An antibody Fv against NusB

The starting design is an antibody Fv directed at the transcription antitermination protein NusB from a Gammaproteobacteria bacterium. It sits across a largely helical surface, with loops from both its heavy chain (HC) and light chain (LC) touching the target. All structures and binding outcomes here are computed, not measured.

Target sequence: MSLKPSHRRKARHYAVQAIYQWQMSGNELADIENQFIETINPKKVEVPFFLELLRGTLTQLNELDETIKPHVDREVDLIDPVERAILRLSVFELSQRHDIPYKVVINEALELAKIFGAEEGHKYVNGVLDKVAKQLRPLEIRT

Starting design: VH: QITLKESGPTLVKPTQTLTLTCTVSGFSLTKYGVHWIRQPPGKALEWLGVIWSNGNKQYNAAFMSRLTITKDNSKNQVVLTMNNMDPVDTATYYCARLSSKVLQLAYWGQGTLVTVSS VL: DIQMTQSPSSLSASVGDRVTITCKASQDPVLLLAWYQQKPGKAPKLLIYDVERRFTGVPDRFSGSGYGTDFTFTISSLQPEDIATYFCQQNILLRYTFGQGTKLEIK

Predicted structure:
Amino acid sequence: MSLKPSHRRKARHYAVQAIYQWQMSGNELADIENQFIETINPKKVEVPFFLELLRGTLTQLNELDETIKPHVDREVDLIDPVERAILRLSVFELSQRHDIPYKVVINEALELAKIFGAEEGHKYVNGVLDKVAKQLRPLEIRT
Amino acid sequence: QITLKESGPTLVKPTQTLTLTCTVSGFSLTKYGVHWIRQPPGKALEWLGVIWSNGNKQYNAAFMSRLTITKDNSKNQVVLTMNNMDPVDTATYYCARLSSKVLQLAYWGQGTLVTVSS
Amino acid sequence: DIQMTQSPSSLSASVGDRVTITCKASQDPVLLLAWYQQKPGKAPKLLIYDVERRFTGVPDRFSGSGYGTDFTFTISSLQPEDIATYFCQQNILLRYTFGQGTKLEIK
């Protein structure tokens, strides 16, 4: 598989799975992080980006959930765990990585939802992230 | 040394409930989840489910209506219960744990054969 | 769930031969693909994880490769102790499915 821009795509694939494992298992972030680092091939995956996504999402969880909350019809903890992990990771990117265009963040989140989620999950993720992007990236959307 | 060992009945009649115990050693059930996997004779392994360190459970959808996994952290025991056994459930049952280093099942019990017949 | 299909179902080869077993996934398993060795009456033993990485203590005659949905397991020079059943496995989101296995015999 050609991984030129996709070293970051693979980092997102691993990050969503690590966040999902954290949500389901209750294991400590440090333990999950160590297990994933030992599994990942650093020649095919941008490991610093994976770590940024994992650590950044889980250490800012309350702030990310408050950003998601106005745009969903239920409590964040009641959202499907896969969709929840994708939303948390993607809102972290939208809020903290302004060097990544918002359209790229949303497109990558849709691909994660198609790969990992249920049949209709990508539509839900897209709807929520469109609204969050308007809140977090108003100047980028204007242009 | 990390070990897992399955124990329980080797013969069960159709419709009965199977109960198997996985006794672990060399690690804490408060730190690692334990998985159950079975293998019908001559067939592929089938993942049944997991009980995580915090007590959360995930089950294979194909078995979830009749499967329960529980544990006792202080006794180092994980218990599989499967209701309404049928001859197609004849298999070797394994408990297993993930590697501490990689996201794969690296520590397995020796397995126990359970035969379901009249 | 992702279905794993192996071929061949059985294989006979001589000591020193190169052995190749293939596995096809119904969907891309996103690099979470492993190969196991299972000897008669024993629990499976992990050989390869993440498509191509050897687990600790696994001899370098064992290798894996693959792309997309097509994966290959190779024994570069078959040894007598390699008599076993070999199978692939995927574990996206810690949900496991296994190939049906390839029984390897030595002539």

Binder residues carry the prefix HC or LC, and unprefixed residues belong to NusB. Numbering runs sequentially along each chain, without an antibody scheme. Each design modifies the incumbent, the best design so far.

The first design combines HC Ser99Asn and LC Leu32Ser. The original serine hydrogen-bonds through its backbone to Gln35, and the leucine rests against Tyr14. In the presence of these edits, predicted binding appears greatly diminished. No reliable pose emerges, so lost nonpolar contact with Tyr14 is only a possible cause.

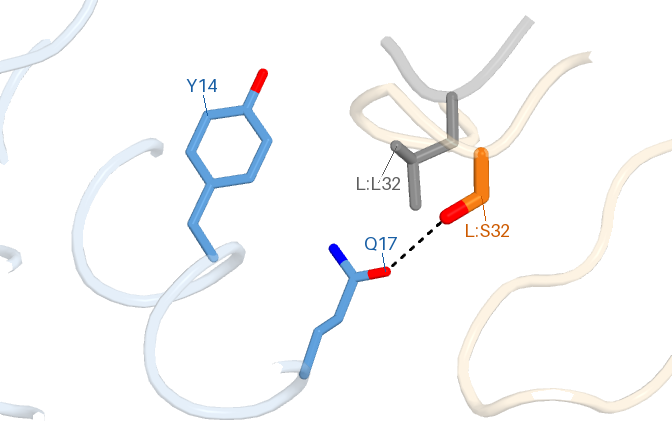
LC Leu32Ser beside Tyr14 and Gln17, with the old side chain gray, the new one orange and target residues blue. The close-ups each come from a single predicted structure, whose polar contacts are dashed; the description keeps to bonds found in a majority of the models.

HC Lys101Ser and HC Leu103Val alter CDR-H3. The lysine only grazes NusB, while the leucine contacts Gln35, Phe36 and Thr39. Following these edits, the modelled complex shows essentially unchanged binding, and the incumbent stays. Valine retains the Gln35 and Phe36 contacts and a backbone hydrogen bond to Thr39, suggesting that a smaller side chain suffices.

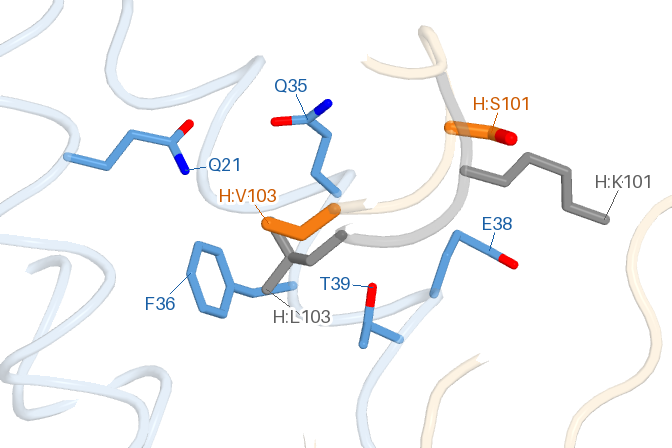
HC Leu103Val and HC Lys101Ser near Gln35, Phe36, Glu38 and Thr39.

HC Lys101Ala shortens the same lysine, while LC Tyr49Phe removes the hydroxyl from a framework residue lying against Thr39. With these edits, the binder is expected to bind about as tightly, and neither is kept. Phenylalanine still meets Thr39, so the hydroxyl and the lysine's charge both seem dispensable.

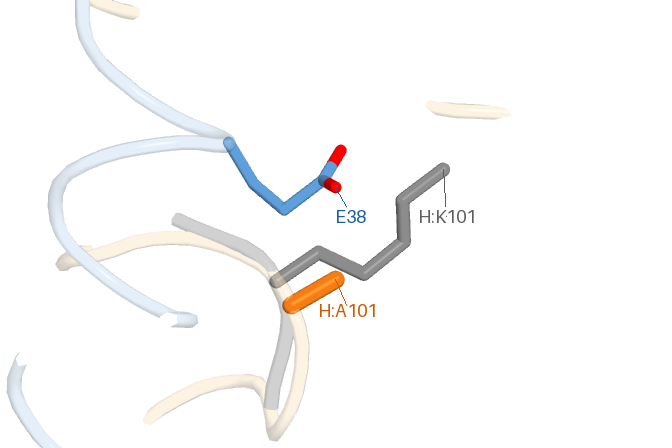
HC Lys101Ala beside Glu38.

HC Asn56Ser and LC Arg53Tyr replace side chains that hydrogen-bond to the target backbone, the asparagine at Met24 and the arginine at Thr39 and Ile40. All told, this variant is predicted to bind far more weakly. It has no dependable pose, but the replacements plausibly lack the reach or geometry for those bonds.

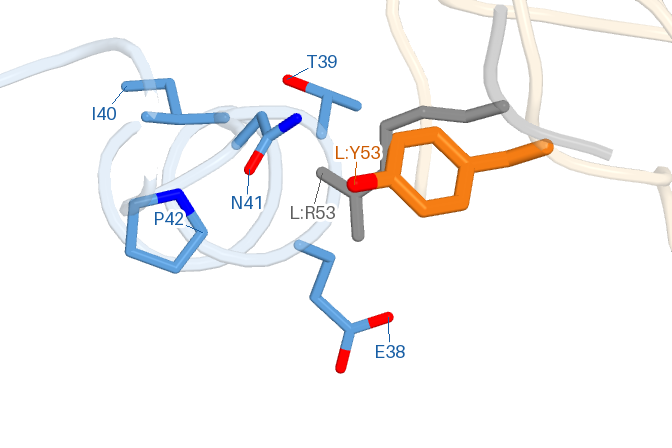
LC Arg53Tyr near Thr39, Ile40 and Asn41.

The next design pairs HC Val102Ile with HC Leu103Val. The original valine's backbone bonds to Gln35, and the leucine touches Gln35, Phe36 and Thr39. The sequence containing both edits is predicted to bind much more tightly and becomes the incumbent. Isoleucine lies against Glu38, the new valine holds Gln35 and Phe36, and LC Pro29 gains contact with His13 and Ile115. Since HC Leu103Val was neutral in another pairing, isoleucine's added nonpolar surface may matter, although neither edit is tested alone.

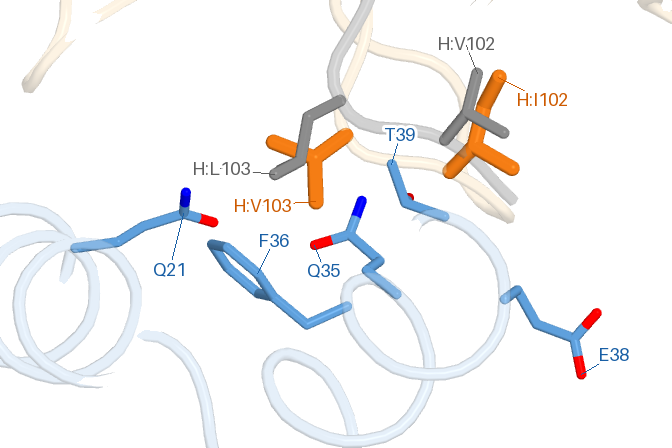
HC Val102Ile and HC Leu103Val near Gln35, Phe36, Glu38 and Thr39.

HC Ile102Asp and LC Arg53Ile change the isoleucine against Glu38 and the arginine bonded to the backbone of Thr39 and Ile40. Computationally, this binder compares very unfavorably with the incumbent. Its placement is uncertain, but aspartate could repel Glu38, and an isoleucine side chain cannot donate arginine's hydrogen bonds.

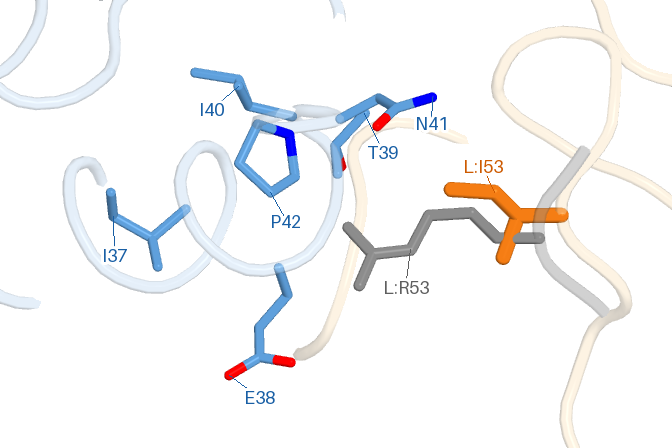
LC Arg53Ile near Thr39, Ile40 and Asn41.

LC Asn91His and LC Leu93Asp fall in CDR-L3. Both original residues bond through their backbones to Gln17, and the leucine also nestles among Val16, Tyr20, Val82 and Phe116. In the presence of these edits, modelled binding appears diminished. Both backbone bonds survive and histidine adds a bond to Gln17, but aspartate loses the leucine's packing. A charge in this hydrophobic patch probably costs more than the new bond returns.

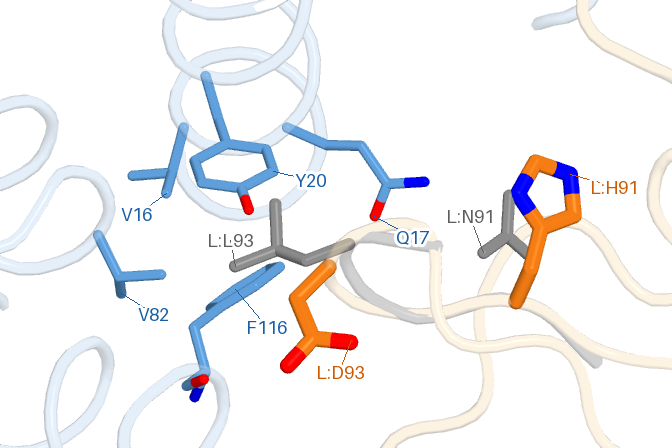
LC Leu93Asp and LC Asn91His with Val16, Gln17, Tyr20, Val82 and Phe116.

HC Val103Leu restores leucine where valine meets Gln35 and Phe36, while LC Leu31Met replaces a residue touching His13, Tyr14, Gln17 and Phe116. Following these edits, the complex shows impaired predicted binding. The restored leucine adds packing against Thr39, but methionine only brushes Lys10 and Tyr14. The lost LC packing is a likely cause, though the two effects are not separated.

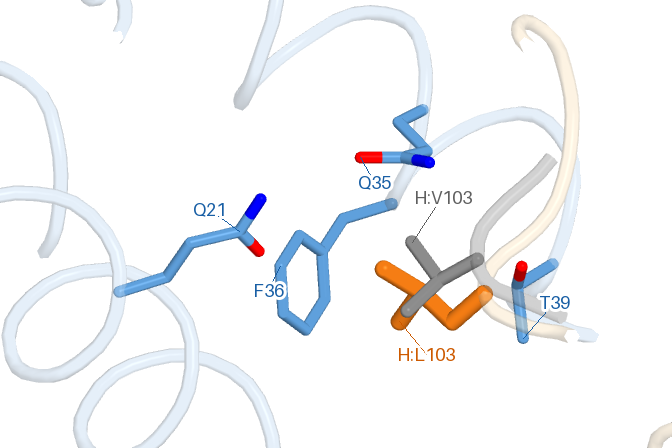
HC Val103Leu near Gln21, Gln35, Phe36 and Thr39.

HC Asn54Thr comes with LC Tyr49Leu. The asparagine bonds to the backbone of Met24 and Ser25, and the tyrosine leans on Thr39. With these edits, the binder is expected to bind far less tightly. Leucine still reaches Thr39, but threonine keeps only the Met24 bond, and neighboring HC Ser53 loses its bond to Asn27. A weakened CDR-H2 network may be responsible, as may loss of the aromatic ring.

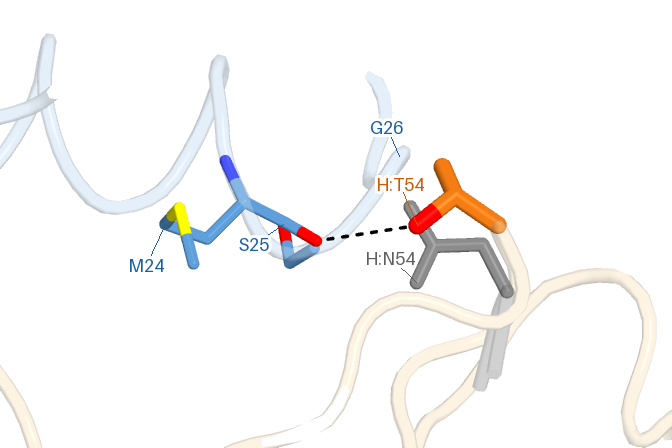
HC Asn54Thr beside Met24, Ser25 and Gly26.

HC Trp52Met replaces a ring covering Met24 and Ser25, and LC Pro29Met replaces one against His13 and Ile115. All told, the variant is predicted to bind much as the incumbent does and is not adopted. Both methionines preserve these contacts, and LC Met29 also reaches Arg9, suggesting some freedom of shape at both sites.

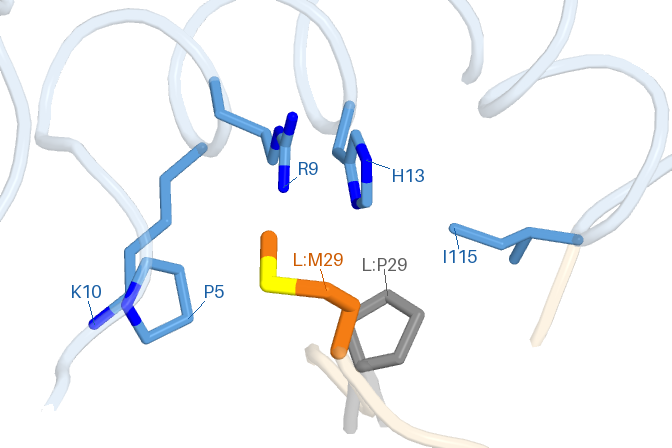
LC Pro29Met near Arg9, His13 and Ile115.

LC Leu32Phe enlarges a residue touching Tyr14, while LC Glu52Asp shortens one hydrogen-bonded to Asn41. The sequence containing these edits binds more tightly in the prediction and becomes the incumbent. Phenylalanine spans His13, Tyr14, Gln17 and Phe116, and aspartate forms a salt bridge with Lys44. Broader aromatic packing and charge pairing may both contribute.

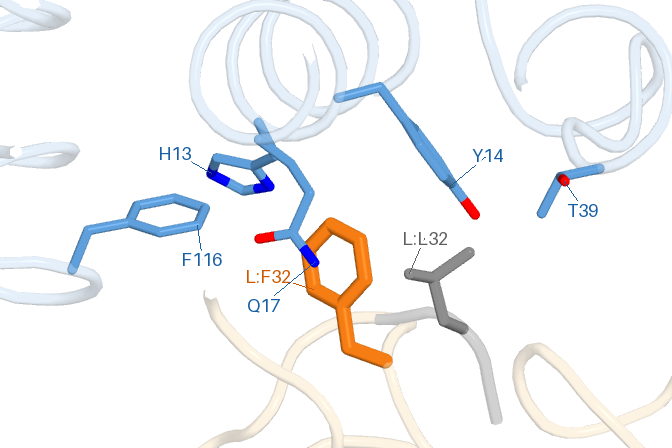
LC Leu32Phe among His13, Tyr14, Gln17 and Phe116.

LC Asp50Lys reverses the charge of a residue bonded to Tyr14, and LC Ile92Val trims one against Phe116. Computationally, this binder fares far worse than the incumbent. Valine keeps its contact and lysine forms a salt bridge with Glu38, but the pose shifts and CDR-H2 loses hydrogen bonds to Met24, Ser25 and Asn27. The new charge pair may come at the expense of the fit elsewhere.

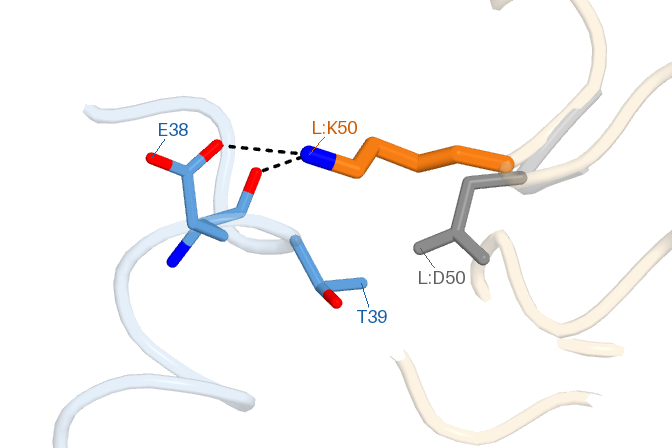
LC Asp50Lys near Glu38 and Thr39, with the old binder laid onto the new pose.

LC Pro29Val changes a residue that now has no consistent target contact, and LC Leu94Phe changes one touching Gln21. In the presence of these edits, predicted binding appears enhanced, and both pass into the incumbent. Valine likewise finds no steady partner, whereas phenylalanine covers Gln17, Tyr20 and Gln21, and HC Gln58 gains packing against Tyr20. The contacts point toward the larger ring, although valine could influence loop shape.

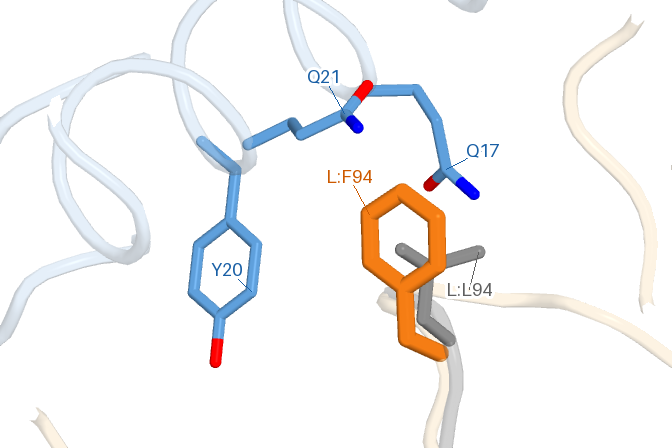
LC Leu94Phe beside Gln17, Tyr20 and Gln21.

HC Trp52Phe shrinks the ring over Met24 and Ser25, while LC Ile92Leu reshapes the side chain against Phe116. Following these edits, the modelled complex shows little change in binding, and the incumbent stays. Those contacts persist and leucine also reaches Ile115, perhaps offsetting a lost backbone bond between HC Asn54 and Ser25 and lost packing between HC Gln58 and Tyr20.

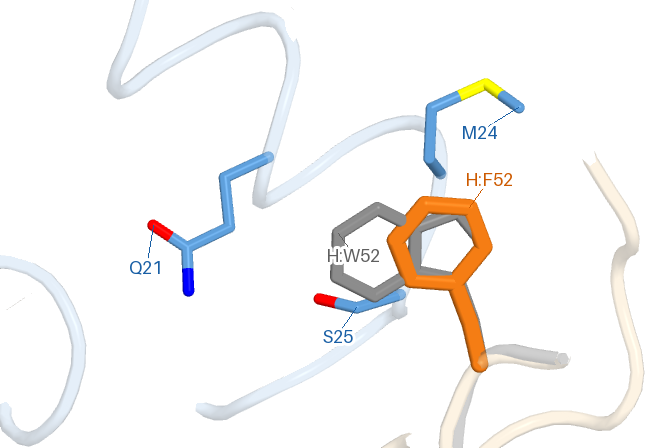
HC Trp52Phe near Gln21, Met24 and Ser25.

The best design overall carries HC Val102Ile, HC Leu103Val, LC Pro29Val, LC Leu32Phe, LC Glu52Asp and LC Leu94Phe. Its predicted binding ranks far above that of the start, and its interface is modelled with confidence.

Final design: VH: QITLKESGPTLVKPTQTLTLTCTVSGFSLTKYGVHWIRQPPGKALEWLGVIWSNGNKQYNAAFMSRLTITKDNSKNQVVLTMNNMDPVDTATYYCARLSSKIVQLAYWGQGTLVTVSS VL: DIQMTQSPSSLSASVGDRVTITCKASQDVVLFLAWYQQKPGKAPKLLIYDVDRRFTGVPDRFSGSGYGTDFTFTISSLQPEDIATYFCQQNILFRYTFGQGTKLEIK

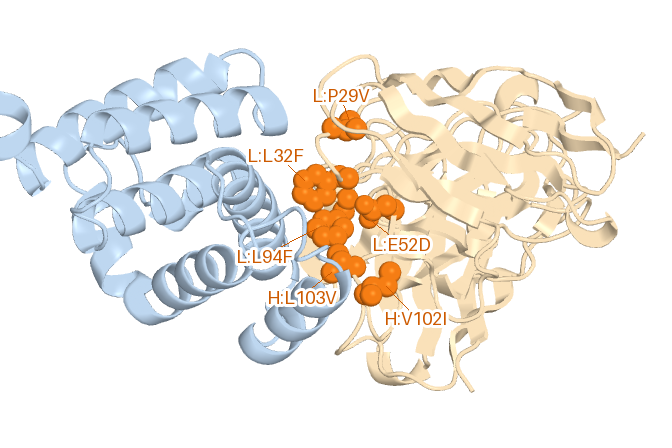
The whole final complex, with NusB pale blue, the binder pale orange and side chains that differ from the start as orange spheres.

Against the NusB helices, the predictions favor well-fitted nonpolar side chains. These include aromatic rings at LC 32, against His13, Tyr14 and Phe116, and at LC 94, against Gln17, Tyr20 and Gln21, with leucine retained at LC 31 and LC 93. In CDR-H3, they favor HC Ile102 against Glu38 together with HC Val103 against Gln35 and Phe36.

Around this packing, they favor polar partners: HC Asn54 and HC Asn56 for the backbone around Met24, LC Arg53 for the backbone of Thr39 and Ile40, LC Asp50 for Tyr14, and LC Asp52 for Lys44. HC 101 tolerates small residues, and HC 52 accepts other sizeable hydrophobic ones. Because the edits come in pairs, individual preferences remain inferences. The changes to avoid appear to be acidic residues at HC 102 or LC 93, a small polar residue at LC 32, a positive charge at LC 50, and replacements of the side chains that hydrogen-bond to the target backbone.